# Substitutions in a minibinder against a fungal cyclin-dependent kinases regulatory subunit

Target, the cyclin-dependent kinases regulatory subunit from Ascomycota: MATTAKNTAALVSSPPSRKNARSVRSLTDAERARLEEFAELIHYSPRYSDDSHEYRHVMLPKQMLKVIPKEYFDGDTGTLKILYEEEWRGLGITQSLGWEHYETHVPEPWILLFRRSK

Starting minibinder, 75 residues: QSQEELLREAERIIDEFARRLKAEGGRITSFEFLMRNPRFAIRLYKIQSRARDKGVPHEERIRLMKKGARYVRRQ

Co-folded model of the target and the binder:
């Protein structure tokens, strides 16, 4: 039995070596400072829901895209990758626990789509 | 529920998005439109997730969404 109660309770994890998951790309202090200038310009939709999830979309100002690390973009499509929580919080997006960036909005890559289980 | 049927449904939803946004005449952004029409926003997002779950290739999903983007980006 390799599972511990602490690991099971704290993380909903599977063995990480079985997926091609990318590593979190942490921001440098300089990147954080530059991105912080845009935090007040981020727009948040109200929450909306269906039977199983709450949803929200968040719009980044277009000028901000020029300062977001290129590693956060899919080079083939020019859209944001699905970001880890540390990454999108580092961009200055502020919202409560449980939200996940779950889908790319290809027509407008500066709009991030979030959902949370109800 | 074939991939082809799913793509046609997705195309209809994206065409509806583009038509309704164009009908606003540039008076609101797509962000505002989706905020004002949350049931439609859920439909739009869910069709993308359903297409991914049914194995529609990433490039095909992007091509479809870019069809709608031409209308959005002109605002």
């Amino acid at each position: 039995m390799a599972t511990t109660a602490k690991n099971t309770a704290a993380l909903v994890s599977s063995p990480p070596s079985r997926k091609n998951a990318r590593s979190v790309r942490s921001l440098t202090d300089a990147e954080r400072a530059r991105l912080e200038e845009f935090a007040e310009l981020i727009h948040y939709s109200p929450r909306y829901s269906d039977d199983s999830h709450e949803y929200r979309h968040v719009m980044l100002p277009k000028q901000m895209l020029k300062v977001i690390p290129k590693e956060y973009f899919d080079g083939d499509t020019g859209t944001l990758k699905i970001l880890y929580e540390e990454e999108w919080r580092g961009l200055g997006i502020t919202q409560s626990l449980g939200w996940e960036h779950y889908e790319t909005h290809v027509p407008e890559p500066w709009i991030l789509l979030f959902r949370r289980s109800k | 529920q074939s991939q082809e049927e799913l793509l046609r449904e997705a195309e209809r939803i994206i065409d509806e998005f583009a038509r309704r946004l164009k009908a606003e005449g540039g008076r609101i952004t797509s962000f505002e439109f989706l905020m004002r029409n949350p049931r439609f926003a859920i439909r739009l997002y869910k069709i993308q997730s359903r297409a991914r779950d049914k194995g529609v290739p990433h490039e095909e999903r992007i091509r479809l969404m870019k069809k709608g983007a031409r209308y959005v980006r002109r605002q």

The site spanned target strands bearing Tyr55, His57, Met59, Tyr102, Glu103, Ile111 and Leu113, and loops including Ser45–Asp50 and His105–Glu108. The binder faced it with helices 2, 3 and 4. All structures and binding effects described here were computed, not measured. Each design was made from and compared with the reference, the best design up to that point.

## Helix 2 and its neighbours in helix 3

Design 1 carried Ser30→Lys, and the predicted effect was negative. In helix 2, the serine had hydrogen-bonded to target Glu108. Lysine might seem a natural partner for glutamate, but no reliable complex was obtained, perhaps because the position suits a short donor.

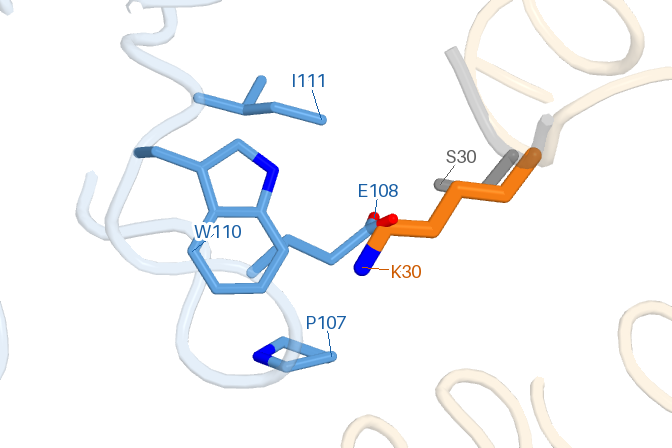
Ser30→Lys overlaid on the reference pose near target Pro107, Glu108, Trp110 and Ile111, with the old side chain gray, the new one orange and target residues blue. The close-ups each come from a single predicted structure, whose polar contacts are dashed; only those that persist from model to model count as bonds in the text.

Pro38→Val, in design 2, had a strongly negative predicted effect. The proline in helix 3 had rested against target Tyr48. With valine the binder could not be placed with confidence, leaving the cause unclear.

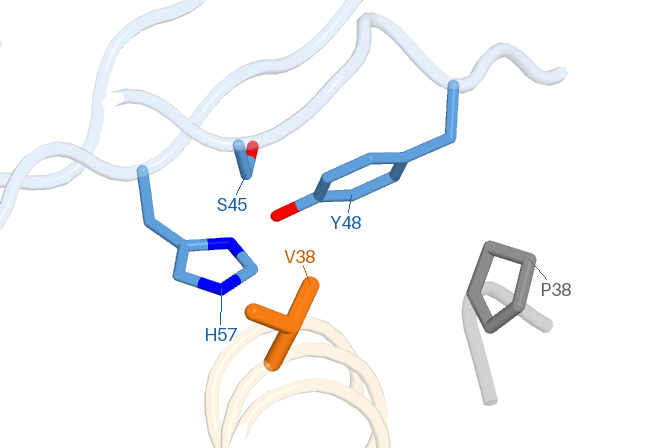
Pro38→Val overlaid on the reference pose beside target Ser45, Tyr48 and His57.

Design 3 combined Phe31→Thr with Gln48→Arg, to negative predicted effect. Phe31 had covered a broad target patch comprising His43–Ser45, His57–Met59 and Ile111, while Gln48 in helix 3 lay against target Glu103. Threonine offers much less packing surface, but the pose was uncertain and neither substitution could be blamed individually.

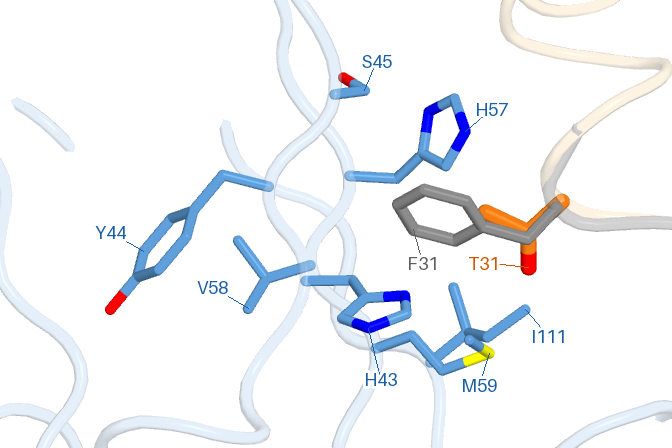
Phe31→Thr overlaid on the reference pose among target His43, Tyr44, Ser45, His57, Met59 and Ile111.

For Phe31→Leu, design 4, the predicted effect was neutral. Leucine retained only the His57, Met59 and Ile111 portion of the target patch. The binder shifted, with Ser30 gaining a hydrogen bond to target His105 and Ala41 leaving target Tyr48. Gains and losses may have balanced, and the starting design remained the reference.

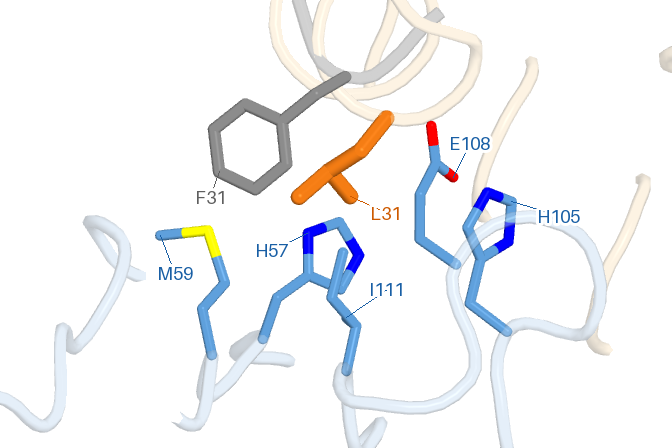
Phe31→Leu near target His57, Met59 and Ile111, with the old binder overlaid on the new pose.

## Helix 4 and the flanking helices

Design 5 paired Ala41→Ser with Lys66→Ile and left predicted binding about unchanged. In helix 3, the more polar serine only grazed target Tyr48, where alanine had packed. In helix 4, isoleucine met target Val106 as lysine had. A shift in pose gave binder Ser30 and Tyr45 hydrogen bonds to target His105 but narrowed the footprint of Phe31.

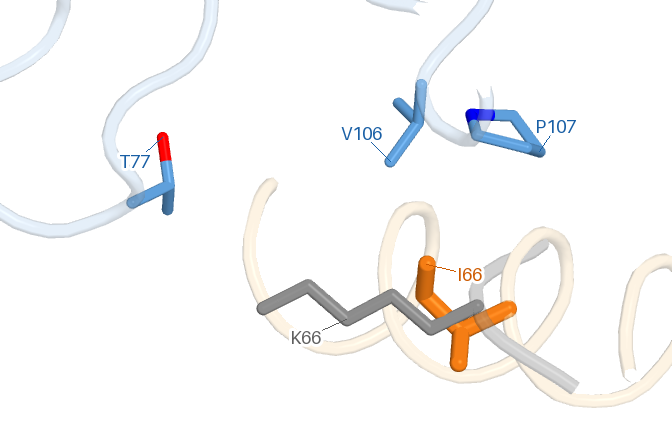
Lys66→Ile beside target Thr77, Val106 and Pro107.

The predicted effect of His58→Tyr in design 6 was negligible. Either ring on helix 4 made only marginal contact with target Asp74 and Thr77, so in this pose the position probably contributed little.

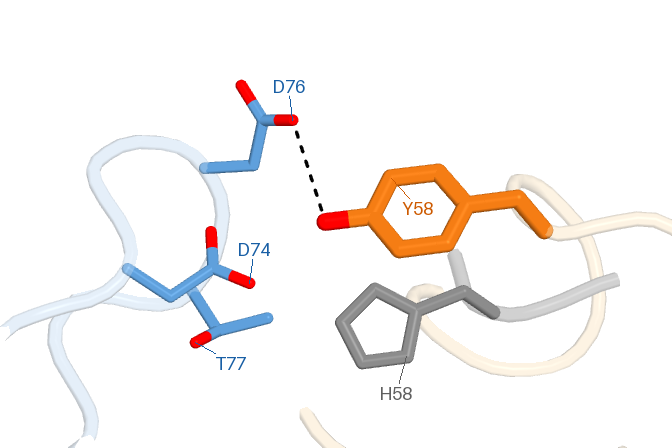
His58→Tyr near target Asp74, Asp76 and Thr77.

With Phe31→Ala and Met65→Phe, design 7 showed a negative predicted effect. Alanine removed the ring covering the target's His57 patch, and phenylalanine replaced a flexible helix 4 side chain that had fitted against target Val106 and Pro107. Either could have disturbed the fit, and no dependable pose emerged to distinguish them.

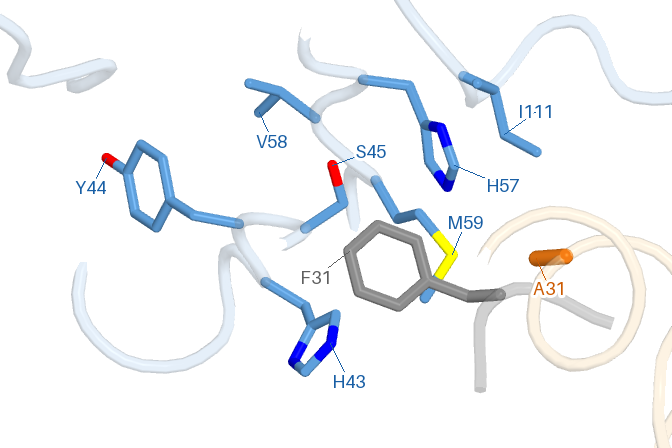
Phe31→Ala among target His43, Tyr44, Ser45, His57, Met59 and Ile111.

## Helix 3 and the target's Asp74–Thr79 loop

Design 8 introduced Pro38→Trp, and the predicted effect was strongly positive. Like proline, tryptophan lay against target Tyr48, but the binder settled differently. Phe31 exchanged target His43, Ser45 and Val58 for His105 and Leu113, and Ser30 gained a hydrogen bond to His105. The benefit may have come from the larger ring or from this repositioning. Design 8 became the reference.

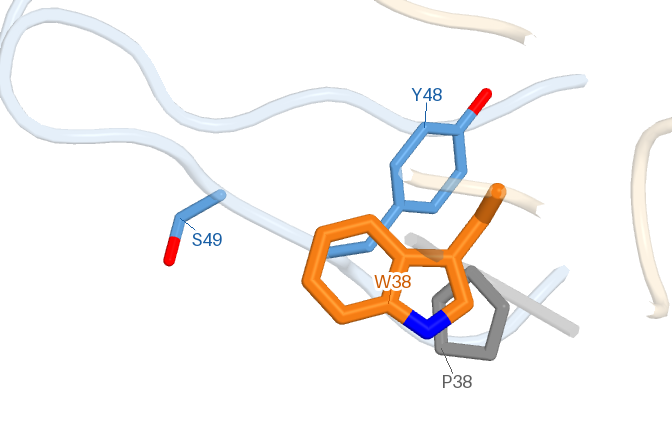
Pro38→Trp beside target Tyr48 and Ser49.

Tyr45→Phe gave design 9 a negative predicted effect. The helix 3 tyrosine had contacted target Tyr102, Glu103, His105 and Leu113 and hydrogen-bonded to His105. Phenylalanine kept only the packing with His105 and Leu113. Because the two side chains differ only by a hydroxyl, that group probably helped seat the ring.

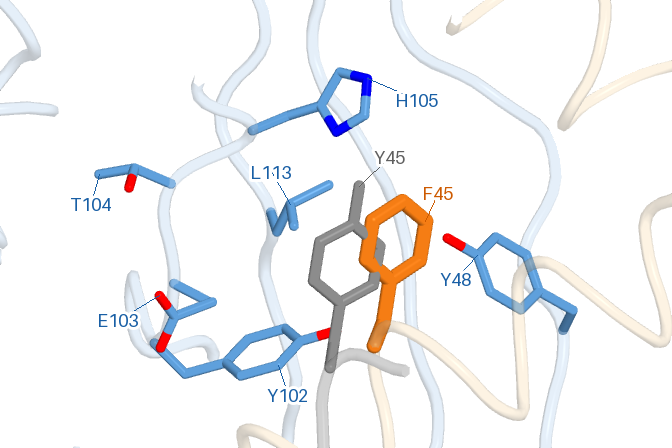
Tyr45→Phe near target Tyr102, Glu103, His105 and Leu113.

Design 10, with Tyr45→Leu and His58→Ile, had a large negative predicted effect and no trustworthy pose. Leucine lacked both the ring and the hydroxyl of Tyr45. Isoleucine could not reproduce the hydrogen bonds that His58 made in the new reference with target Asp74, Thr77 and Thr79. Both losses could have contributed.

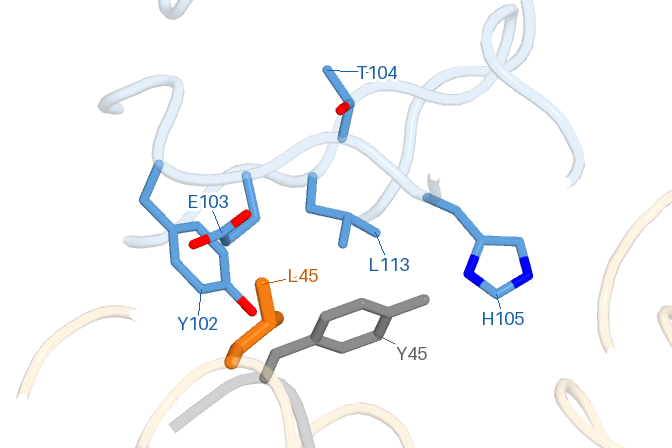
Tyr45→Leu overlaid on the reference pose near target Tyr102, Glu103, His105 and Leu113.

His58→Arg alone, in design 11, was also strongly negative in its predicted effect. Although target Asp74 and Asp76 offered complementary charge, the placement of the binder became uncertain. The compact imidazole may have matched the loop's hydrogen-bonding geometry better than a long, flexible side chain could.

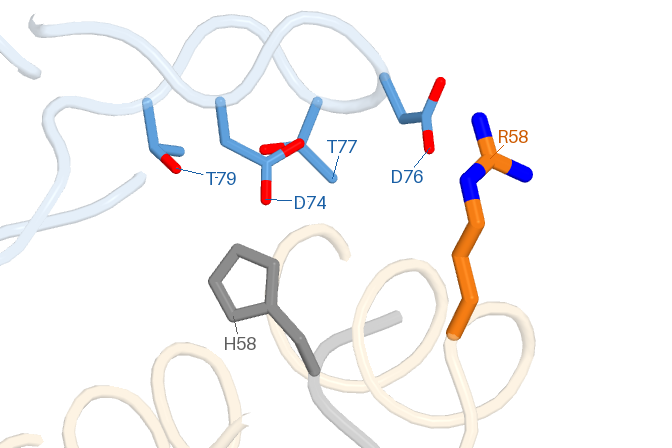
His58→Arg overlaid on the reference pose near target Asp74, Asp76, Thr77 and Thr79.

Design 12 joined Ser49→Lys to His58→Asn, and the predicted effect was negative. Binder Ser49 in helix 3 had lightly brushed target Tyr102 and Glu103, whereas lysine just reached target Arg115, a like charge. Asparagine lost the histidine's hydrogen bonds and only skimmed target Thr77. Binder Phe31 also moved back toward target His43 and Ser45. The roles of the two substitutions could not be separated.

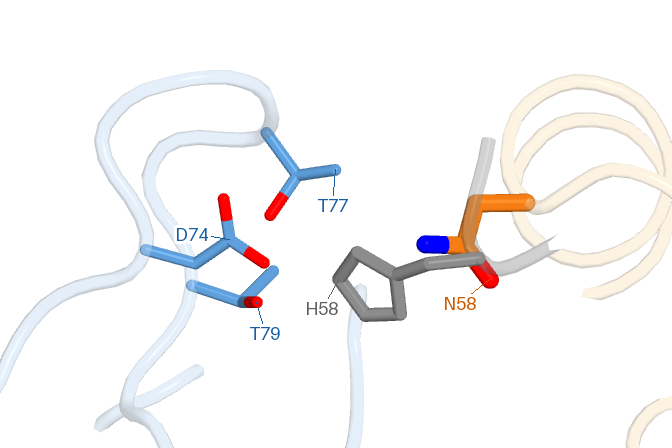
His58→Asn near target Asp74, Thr77 and Thr79.

A strongly negative predicted effect followed Ser49→Ala in design 13. Alanine packed against target Tyr55 and Tyr102, but the binder as a whole adopted a different pose. The serine's slight contacts did not explain so large a change, and added local packing was no guarantee of improvement. Design 8 remained the reference.

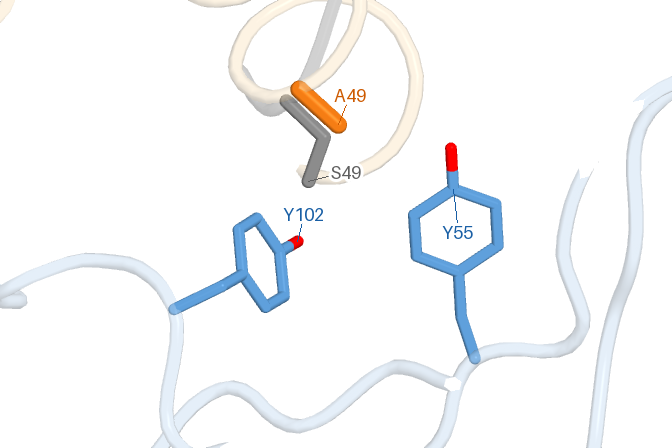
Ser49→Ala near target Tyr55 and Tyr102, with the old binder overlaid on the new pose.

## The target's Glu103–Glu108 segment and His57 patch

Design 14 contained Thr29→Asn and Ser30→Asn, with a strongly negative predicted effect. Thr29, in the loop before helix 2, had hydrogen-bonded to target Glu108, and Ser30 to both His105 and Glu108. The complex could no longer be modelled reliably. Asparagine is also polar, so the reach and geometry of one or both hydroxyls may have mattered.

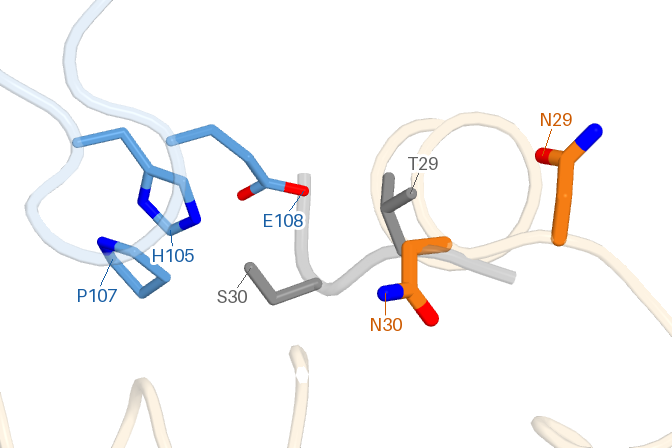
Thr29→Asn and Ser30→Asn overlaid on the reference pose near target His105, Pro107 and Glu108.

In design 15, Phe31→His and Trp38→Pro together had a large positive predicted effect. Phenylalanine had packed against target His57, His105, Ile111 and Leu113. Histidine packed against His57, Met59 and Ile111 and added a hydrogen bond to His57. The restored proline still met target Tyr48, and binder Ala41 regained that contact, although binder Tyr45 and Arg52 lost target Tyr102. This design became the reference.

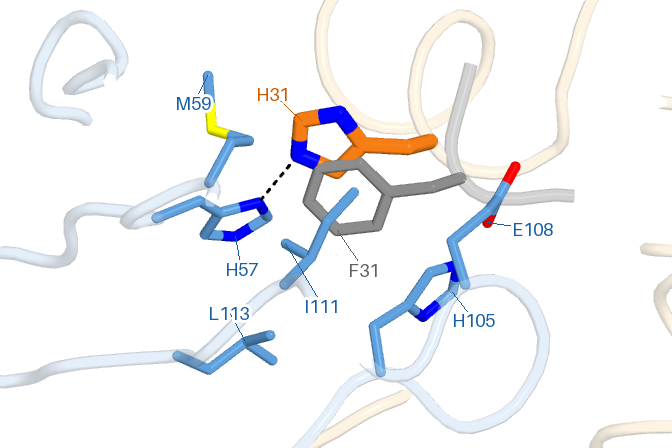
Phe31→His among target His57, Met59, His105, Glu108, Ile111 and Leu113.

For design 16, Gln48→Lys, the predicted effect was strongly negative. The glutamine had no persistent target partner, whereas lysine formed a salt bridge with target Glu103 and hydrogen bonds with Thr104. However, the binder shifted, separating His58 from target Thr77 and Thr79, and Ile62 from target Val106. The new polar contacts apparently did not compensate for the disturbance to helix 4.

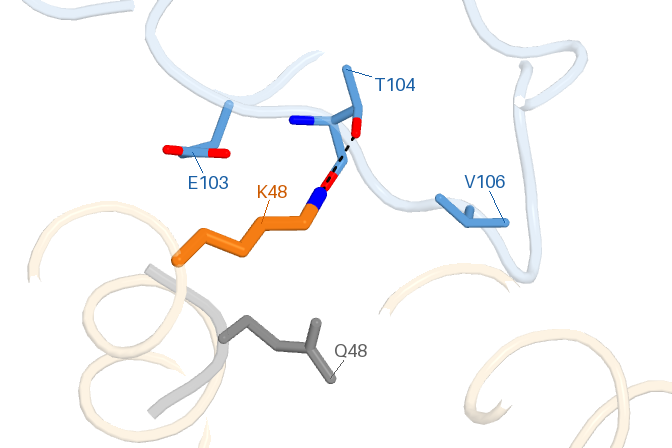
Gln48→Lys near target Glu103, Thr104 and Val106.

## The final interface

Design 15 was the best overall, with the sequence: QSQEELLREAERIIDEFARRLKAEGGRITSHEFLMRNPRFAIRLYKIQSRARDKGVPHEERIRLMKKGARYVRRQ

Its interface was modelled with confidence, and its predicted binding was far better than that of the starting design. Because position 38 had returned to proline, Phe31→His was the only net substitution and accounted for that gain. The imidazole probably suited a patch that was partly hydrophobic and partly polar. Histidine at 31 was never tested together with tryptophan at 38.

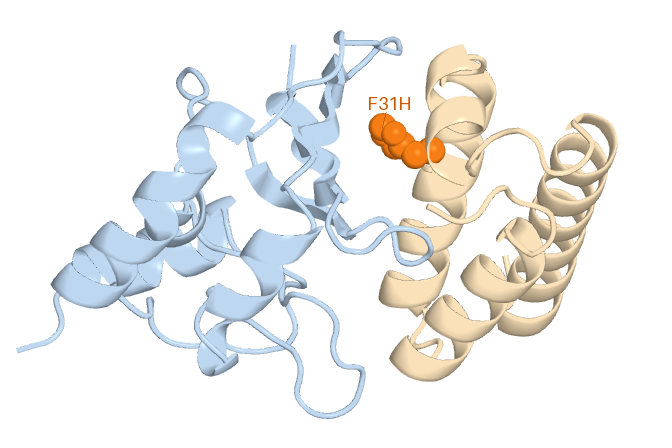
The final complex, with the target pale blue, the binder pale orange and the side chain that differs from the start as orange spheres.

## What the predictions favored

At binder position 31, the predictions favored histidine, which could pack against target Met59 and Ile111 while hydrogen-bonding to His57. They also favored keeping the short hydroxyl side chains of Thr29 and Ser30 at target Glu108, and Tyr45 with its hydroxyl at target His105. Target Tyr48 was well served by proline or, alongside Phe31, by tryptophan at position 38. Histidine suited position 58 once it engaged the target's Asp74–Thr79 loop, and serine was preferred at binder position 49.

The final model also relied on contacts less directly tested. Binder Ile42 packed against target Tyr48 and Tyr55, and Ile62, Met65 and Ala69 covered target Val106 and Pro107. Binder Lys46 and Arg52 formed salt bridges with target Asp50 and Glu103, respectively.

The predictions disfavored valine at 38, phenylalanine at 45 and alanine at 49. Small residues at 31 also fared poorly, though only in paired substitutions. Lysine at 30 or 48 and arginine at 58 each had a negative predicted effect despite nearby target carboxylates, suggesting that preserving the fit mattered more than adding complementary charge.